User: Which surface of the target does this minibinder cover? The target is ribosomal RNA large subunit methyltransferase H from the Patescibacteria group.

Target: MKILIISPGKTHDPLLADAISEYEKRLQNRLPIEWNFPKPGSKEAEAEAIIKLLKKEDFVVLLDERGKDVDTTGLSALLDKHLQGGTKRMVFVIGGAFGVDKTLQDWANSTIKLSSLVFPHMLVRLIITEQLYRGISILDGKKYHHA

Starting binder: HPHREYEEEELEEEEEEEYEREEEERLLERARQNLQRLRRAEREGSVAVDSRRERRYLLYYLQLLYRYAARGRFSAEELQELRAARAAYRALLA

Advisor: Binder helix 1 runs from the target's A97/F98 loop to its S115–P120 loop. Helix 2 covers target L15, L16 and the helix bearing L123 and E130. All structures here are computed, so every effect on binding is a prediction rather than a measurement.

User: Does E22Q/R30Q compromise binding?

Advisor: No, predicted binding improves, making this the incumbent. Q22 keeps target F98 but loses A97, while Q30 rests on target V118 as arginine did. Shedding charges beside nonpolar residues may help, though neither swap is isolated.

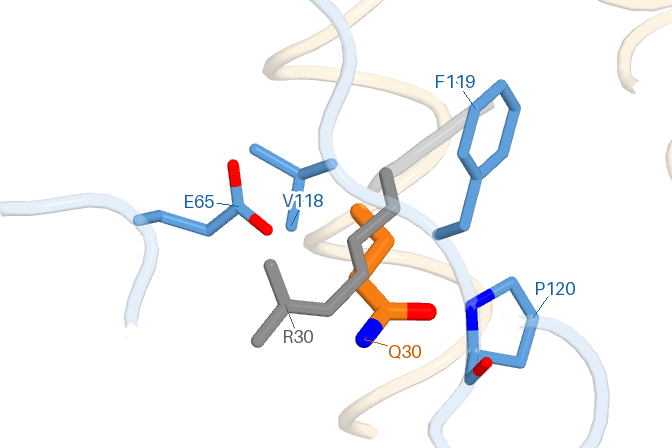
R30Q near target V118, F119 and P120, with the old side chain gray, the new orange and target residues blue. Dashes in these pictures mark polar contacts in a single prediction; some don't hold up in repeat predictions, and the text doesn't count them.

User: Is R56H/Y60K favourable?

Advisor: No, it is predicted to be strongly unfavourable. R56 formed a salt bridge with target E130, and Y60 covered target L16, L123 and L126. The variant has no reliable placement, so its contacts cannot be read.

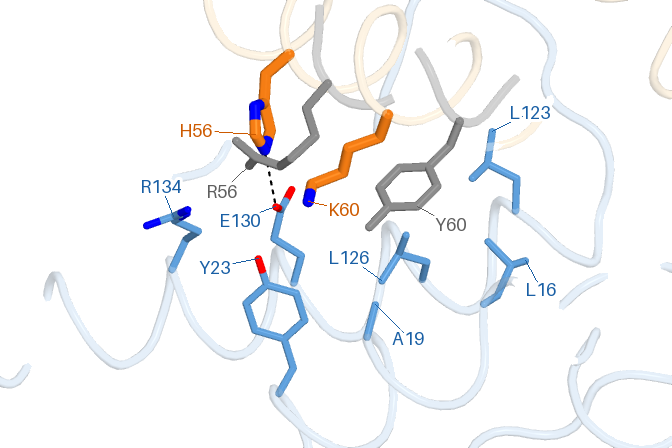
R56H/Y60K with target L16, L123, L126 and E130.

User: Does Y61F gain or lose affinity?

Advisor: It gains predicted affinity and becomes the incumbent. Both rings lie against target F119 and P120, so this greasy patch probably prefers a ring without a hydroxyl. Helix 1 also adds contacts with target G96 and A97.

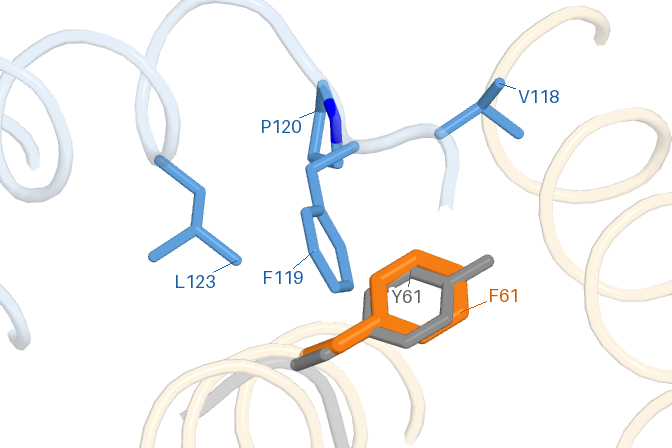
Y61F with target F119, P120 and L123.

User: How would R56H/Y60K change engagement now?

Advisor: Modelled engagement weakens. H56 only grazes target E130, losing the salt bridge, and K60 retains only L123 of the three target leucines. Either loss could contribute.

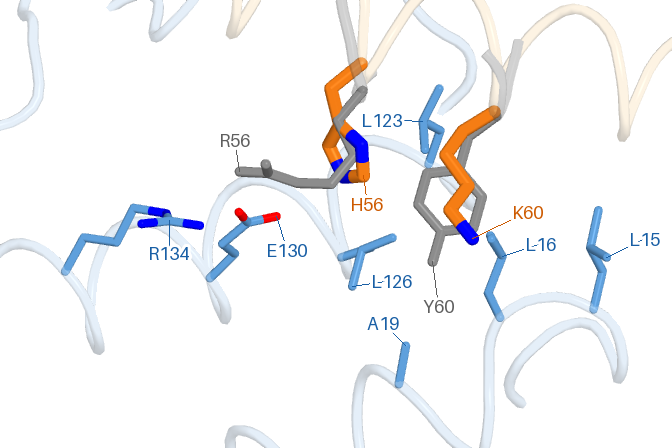
R56H/Y60K with target L16, L123, L126 and E130.

User: Should R26N keep, gain or lose binding?

Advisor: It is expected to keep it, and is not adopted. Asparagine gives up arginine's packing on target A97 but preserves the hydrogen bond to its backbone, which apparently suffices.

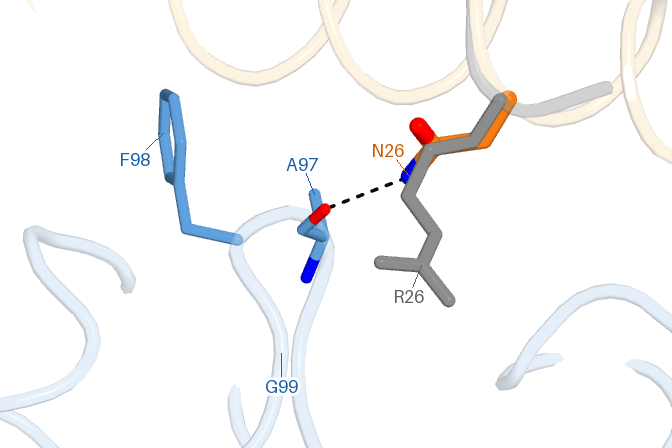
R26N beside target A97 and F98.

User: Should E12H/E23H/N34D bind worse than the incumbent?

Advisor: Yes, far worse in the prediction. H23 loses target H121, and H12 loses a marginal touch on target K39. D34 gives up target L117 and the backbone hydrogen bond to V118; unlike asparagine, its charged side chain cannot donate one. Binder Y19 also leaves target G96 and A97, so blame is hard to assign.

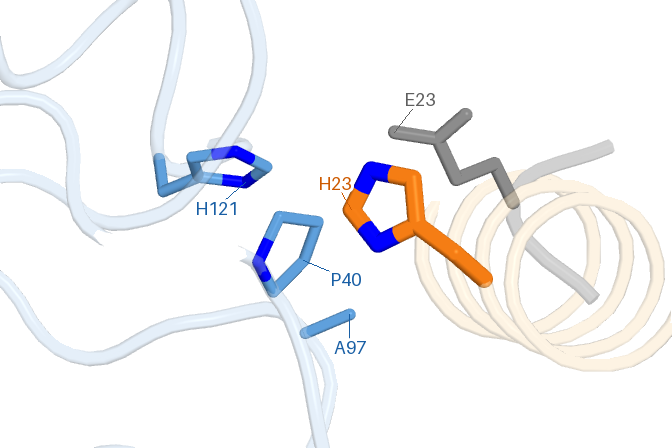
E23H with target P40, A97 and H121, the old binder overlaid on the new pose.

User: Does E12Y/N34F/E54N compromise binding?

Advisor: Yes, severely, by prediction. F34 touches target L117 but cannot hydrogen-bond to V118. N54 keeps the bond to target S115, and Y12 makes no lasting contact. The missing V118 bond is again a suspect, as is binder Y19's retreat from target G96 and A97.

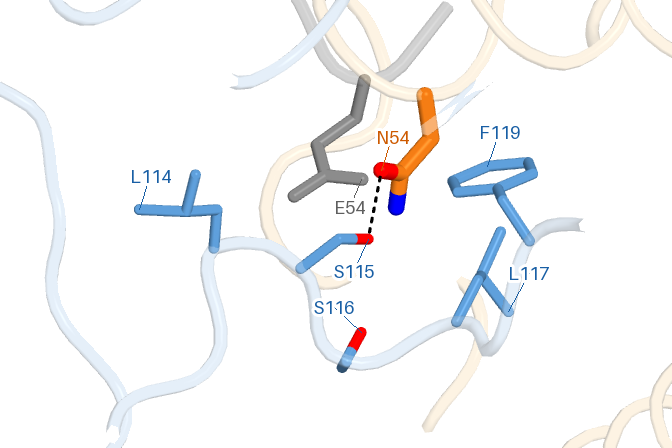
E54N with target S115, S116 and L117.

User: Is E18Y/Q22E/R56H a favourable change?

Advisor: No, it is computed to be unfavourable. Y18 settles against target F98, but E22 loses the backbone hydrogen bond that Q22 makes to target A97 in the incumbent. H56 scarcely reaches target E130, and binder Y19 again loses target G96 and A97.

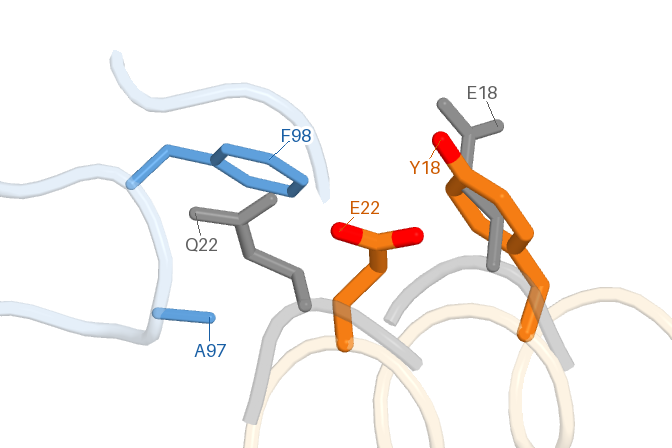
E18Y/Q22E beside target A97 and F98.

User: Does E18A/R26N/R67Y gain or lose affinity?

Advisor: It gains predicted affinity and is carried forward. A18 still just brushes target F98, and N26 keeps its bond to target A97. Y67 stays on target L15 but surrenders the salt bridge to target D13, which binder Y68 now hydrogen-bonds. R26N alone was neutral, hinting at the other swaps or the combination.

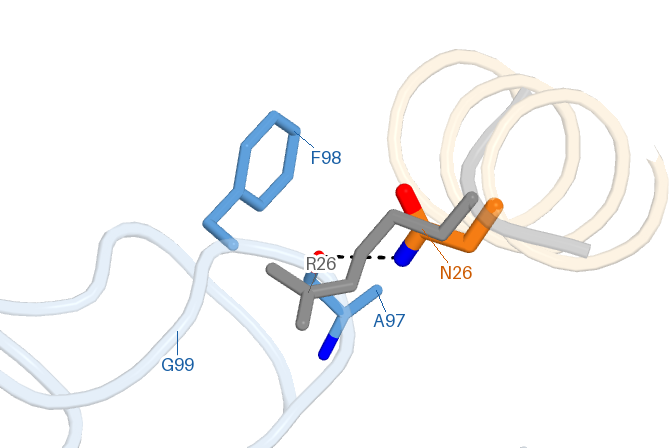
R26N with target A97, F98 and G99.

User: How would R53E/R56H/R86I change engagement?

Advisor: Modelled engagement is about unchanged, so the incumbent stays. Position 53 trades hydrogen bonds to the target's V70 and L114 backbone for bonds to T72 and Q131. H56 now hydrogen-bonds target E130, perhaps standing in for the salt bridge. Position 86 stays off the interface.

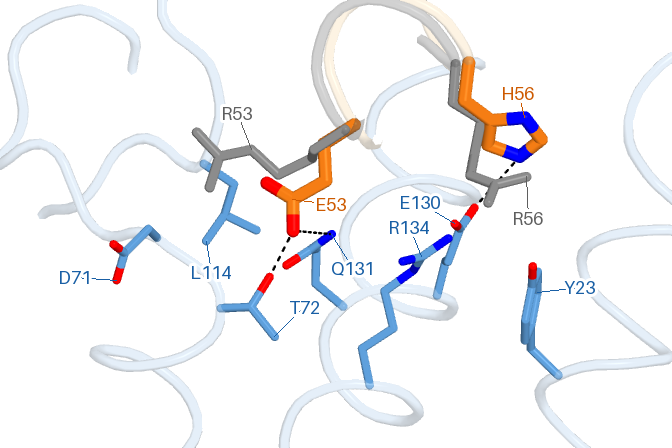
R53E/R56H with target T72, E130, Q131 and R134.

User: Should L64Y keep, gain or lose binding?

Advisor: It likely keeps it, without displacing the incumbent. Tyrosine retains target L15 and L16 and exchanges L123 for P120, seemingly an even trade of nonpolar contacts.

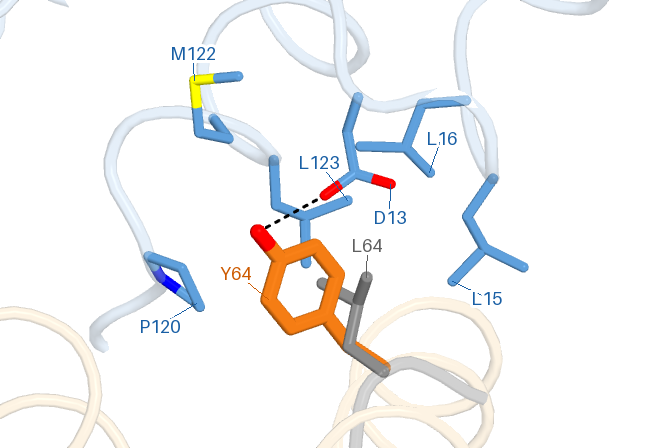
L64Y with target L15, L16, P120 and L123.

User: Should Y19F/Q33L/L58R bind worse?

Advisor: Yes, the prediction is much worse. F19 reaches additional target residues but loses the hydrogen bonds to E46 and the A97 backbone. L33 stays on target V118, while R58 brings a charge against target L117. The lost hydroxyl or the new charge could be responsible.

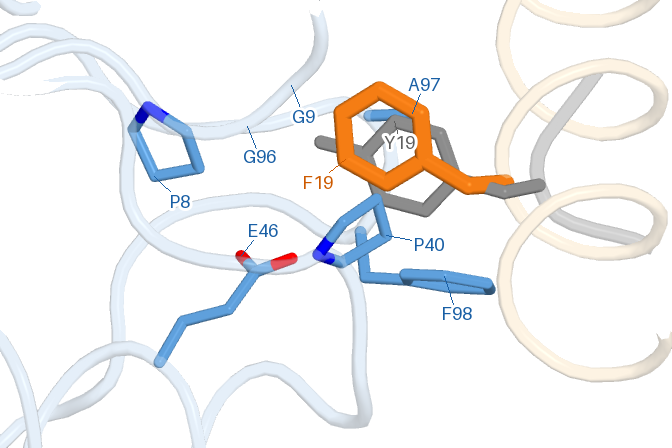
Y19F with target P40, E46, A97 and F98.

User: Does R56H/Y60K compromise binding on this incumbent?

Advisor: Yes, predicted binding falls. H56 has a hydrogen bond to target E130 in place of the salt bridge, and K60 holds target L123 and L126 but loses L16. Since H56 was tolerated alongside R53E/R86I, the lysine or the pairing may be the cost.

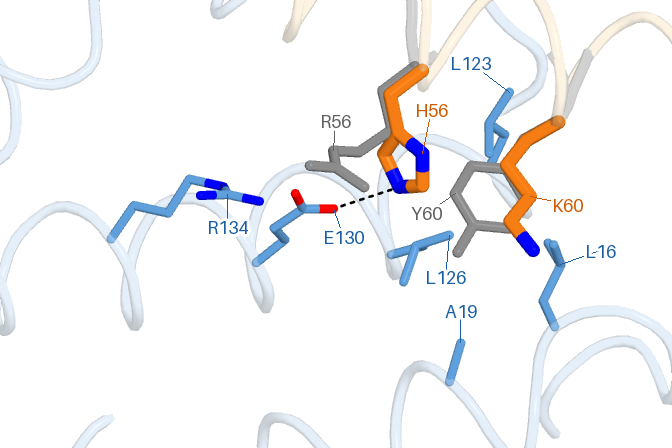
R56H/Y60K with target L16, L123, L126 and E130.

User: Is R37K favourable?

Advisor: It is predicted to be neutral and is not kept. Lysine preserves the bond to the target's S116 backbone and adds contact with L117. The lost salt bridge to target E65 looks dispensable or compensated.

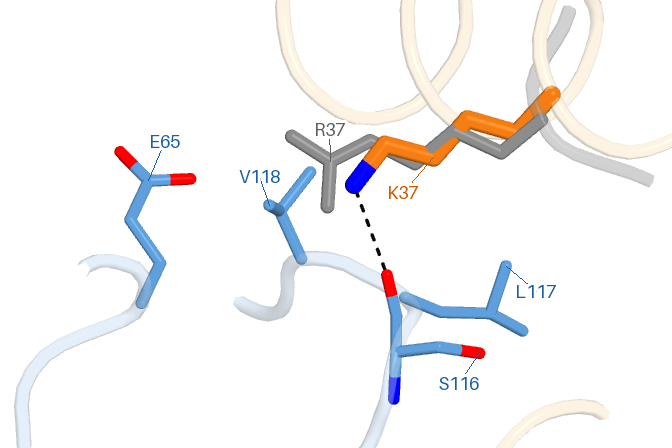
R37K with target E65, S116 and L117.

User: Does Q33T gain or lose affinity?

Advisor: Neither; computed affinity is conserved, and the incumbent stands. Threonine leans on target V118 just as glutamine does.

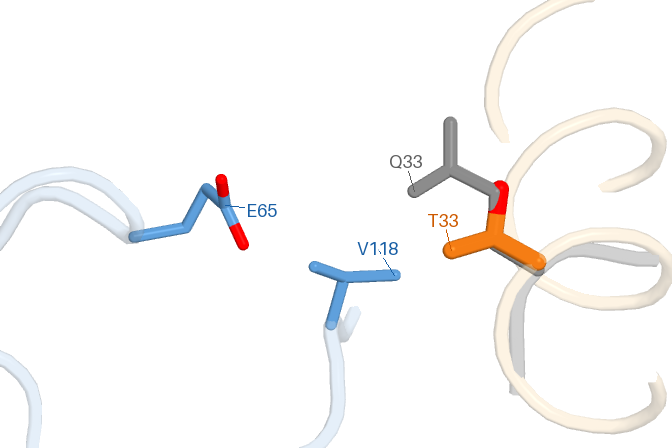
Q33T with target E65 and V118.

User: How would Q33T/L64Y/Y89M change engagement?

Advisor: It strengthens modelled engagement, giving a new incumbent. T33 keeps target V118, and Y64 trades target L15 and L123 for P120 while holding L16. Binder Y57 and L58 add contacts with target Q131 and L117, respectively. Yet Q33T and L64Y were each neutral alone, and position 89 has no stable target contact, so the contacts do not fully explain the gain.

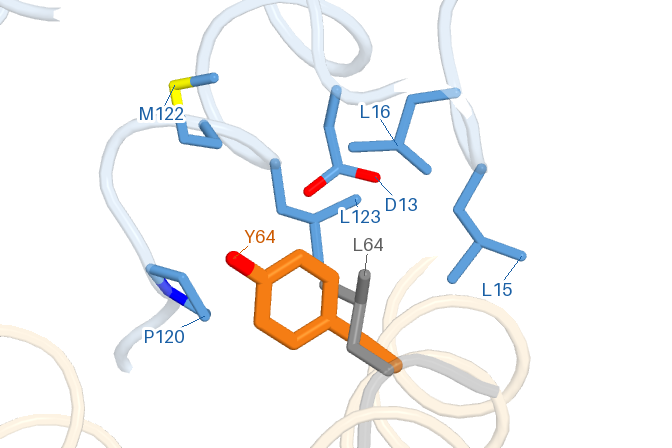
L64Y with target L15, L16, P120 and L123.

User: Should V47T/R53E/Y60K keep, gain or lose binding?

Advisor: It is expected to keep it, and is not adopted. E53 leaves target D71, L114 and Q131 for a salt bridge with R134. K60 keeps target L123 but drops L126, and position 47 remains clear of the target. Gains and losses may cancel.

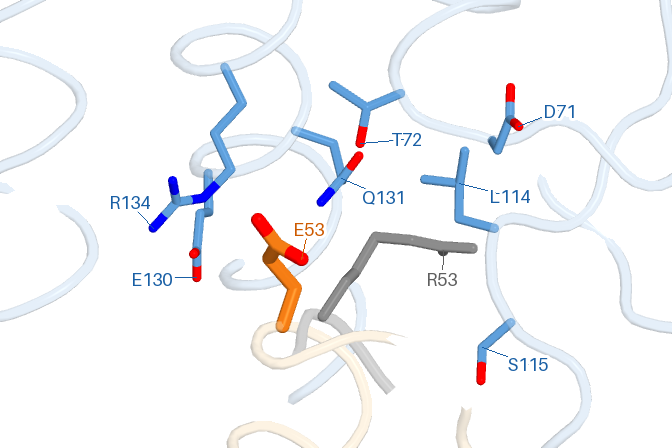
R53E with target D71, L114, Q131 and R134.

User: Should Y60K alone bind worse than the incumbent?

Advisor: No, it is predicted to bind about equally, so Y60 stays. Lysine's hydrocarbon stem covers target L123 and L126 as the ring does. Binder Y64 now covers target L16 and Y60 no longer does, which may leave less to lose. The earlier penalties could also have required R56H.

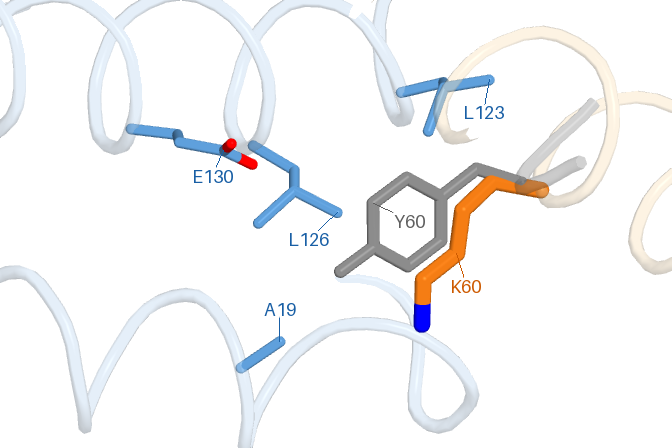
Y60K with target L123, L126 and E130.

User: Which design is best overall, and what does this target want?

Advisor: The best carries E18A/E22Q/R26N/R30Q/Q33T/Y61F/L64Y/R67Y/Y89M. Its predicted binding is far better than the start's, with a confidently modelled interface.

Final binder: HPHREYEEEELEEEEEEAYERQEEENLLEQARTNLQRLRRAEREGSVAVDSRRERRYLLYFLQYLYYYAARGRFSAEELQELRAARAAMRALLA

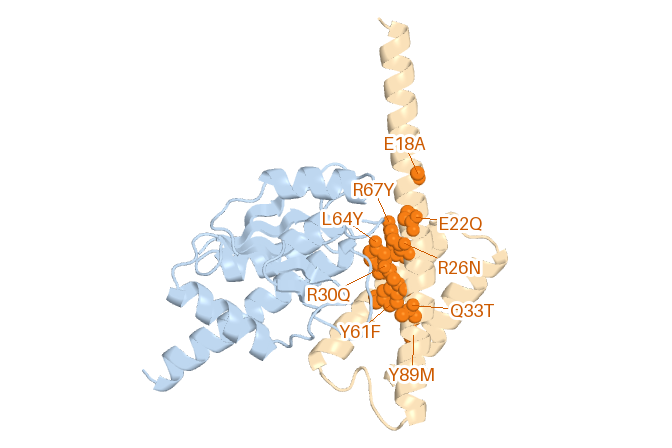
The final complex, target pale blue and binder pale orange, with side chains that differ from the start as orange spheres.

On helix 1, the predictions favour side chains that hydrogen-bond the target's loops: tyrosine at 19 for target E46 and A97, asparagine at 34 for target V118, and neutral amides at 22 and 30. Binder E23 bonds to target H121. Position 26 accepts arginine or asparagine, and 37 arginine or lysine.

On helix 2, they favour phenylalanine at 61 against target F119 and P120, with tyrosines at 64, 67 and 68 over target L16, L15 and D13, respectively. Binder Y57, never varied, covers target F119 and I127. Arginine at 56 is the safer partner for target E130, while 53 tolerates either charge in the combinations tried.

They argue against pairing H56 with K60. They also caution against removing Y19's hydroxyl, replacing N34 or E23, or charging position 58, though those warnings rest on combined swaps.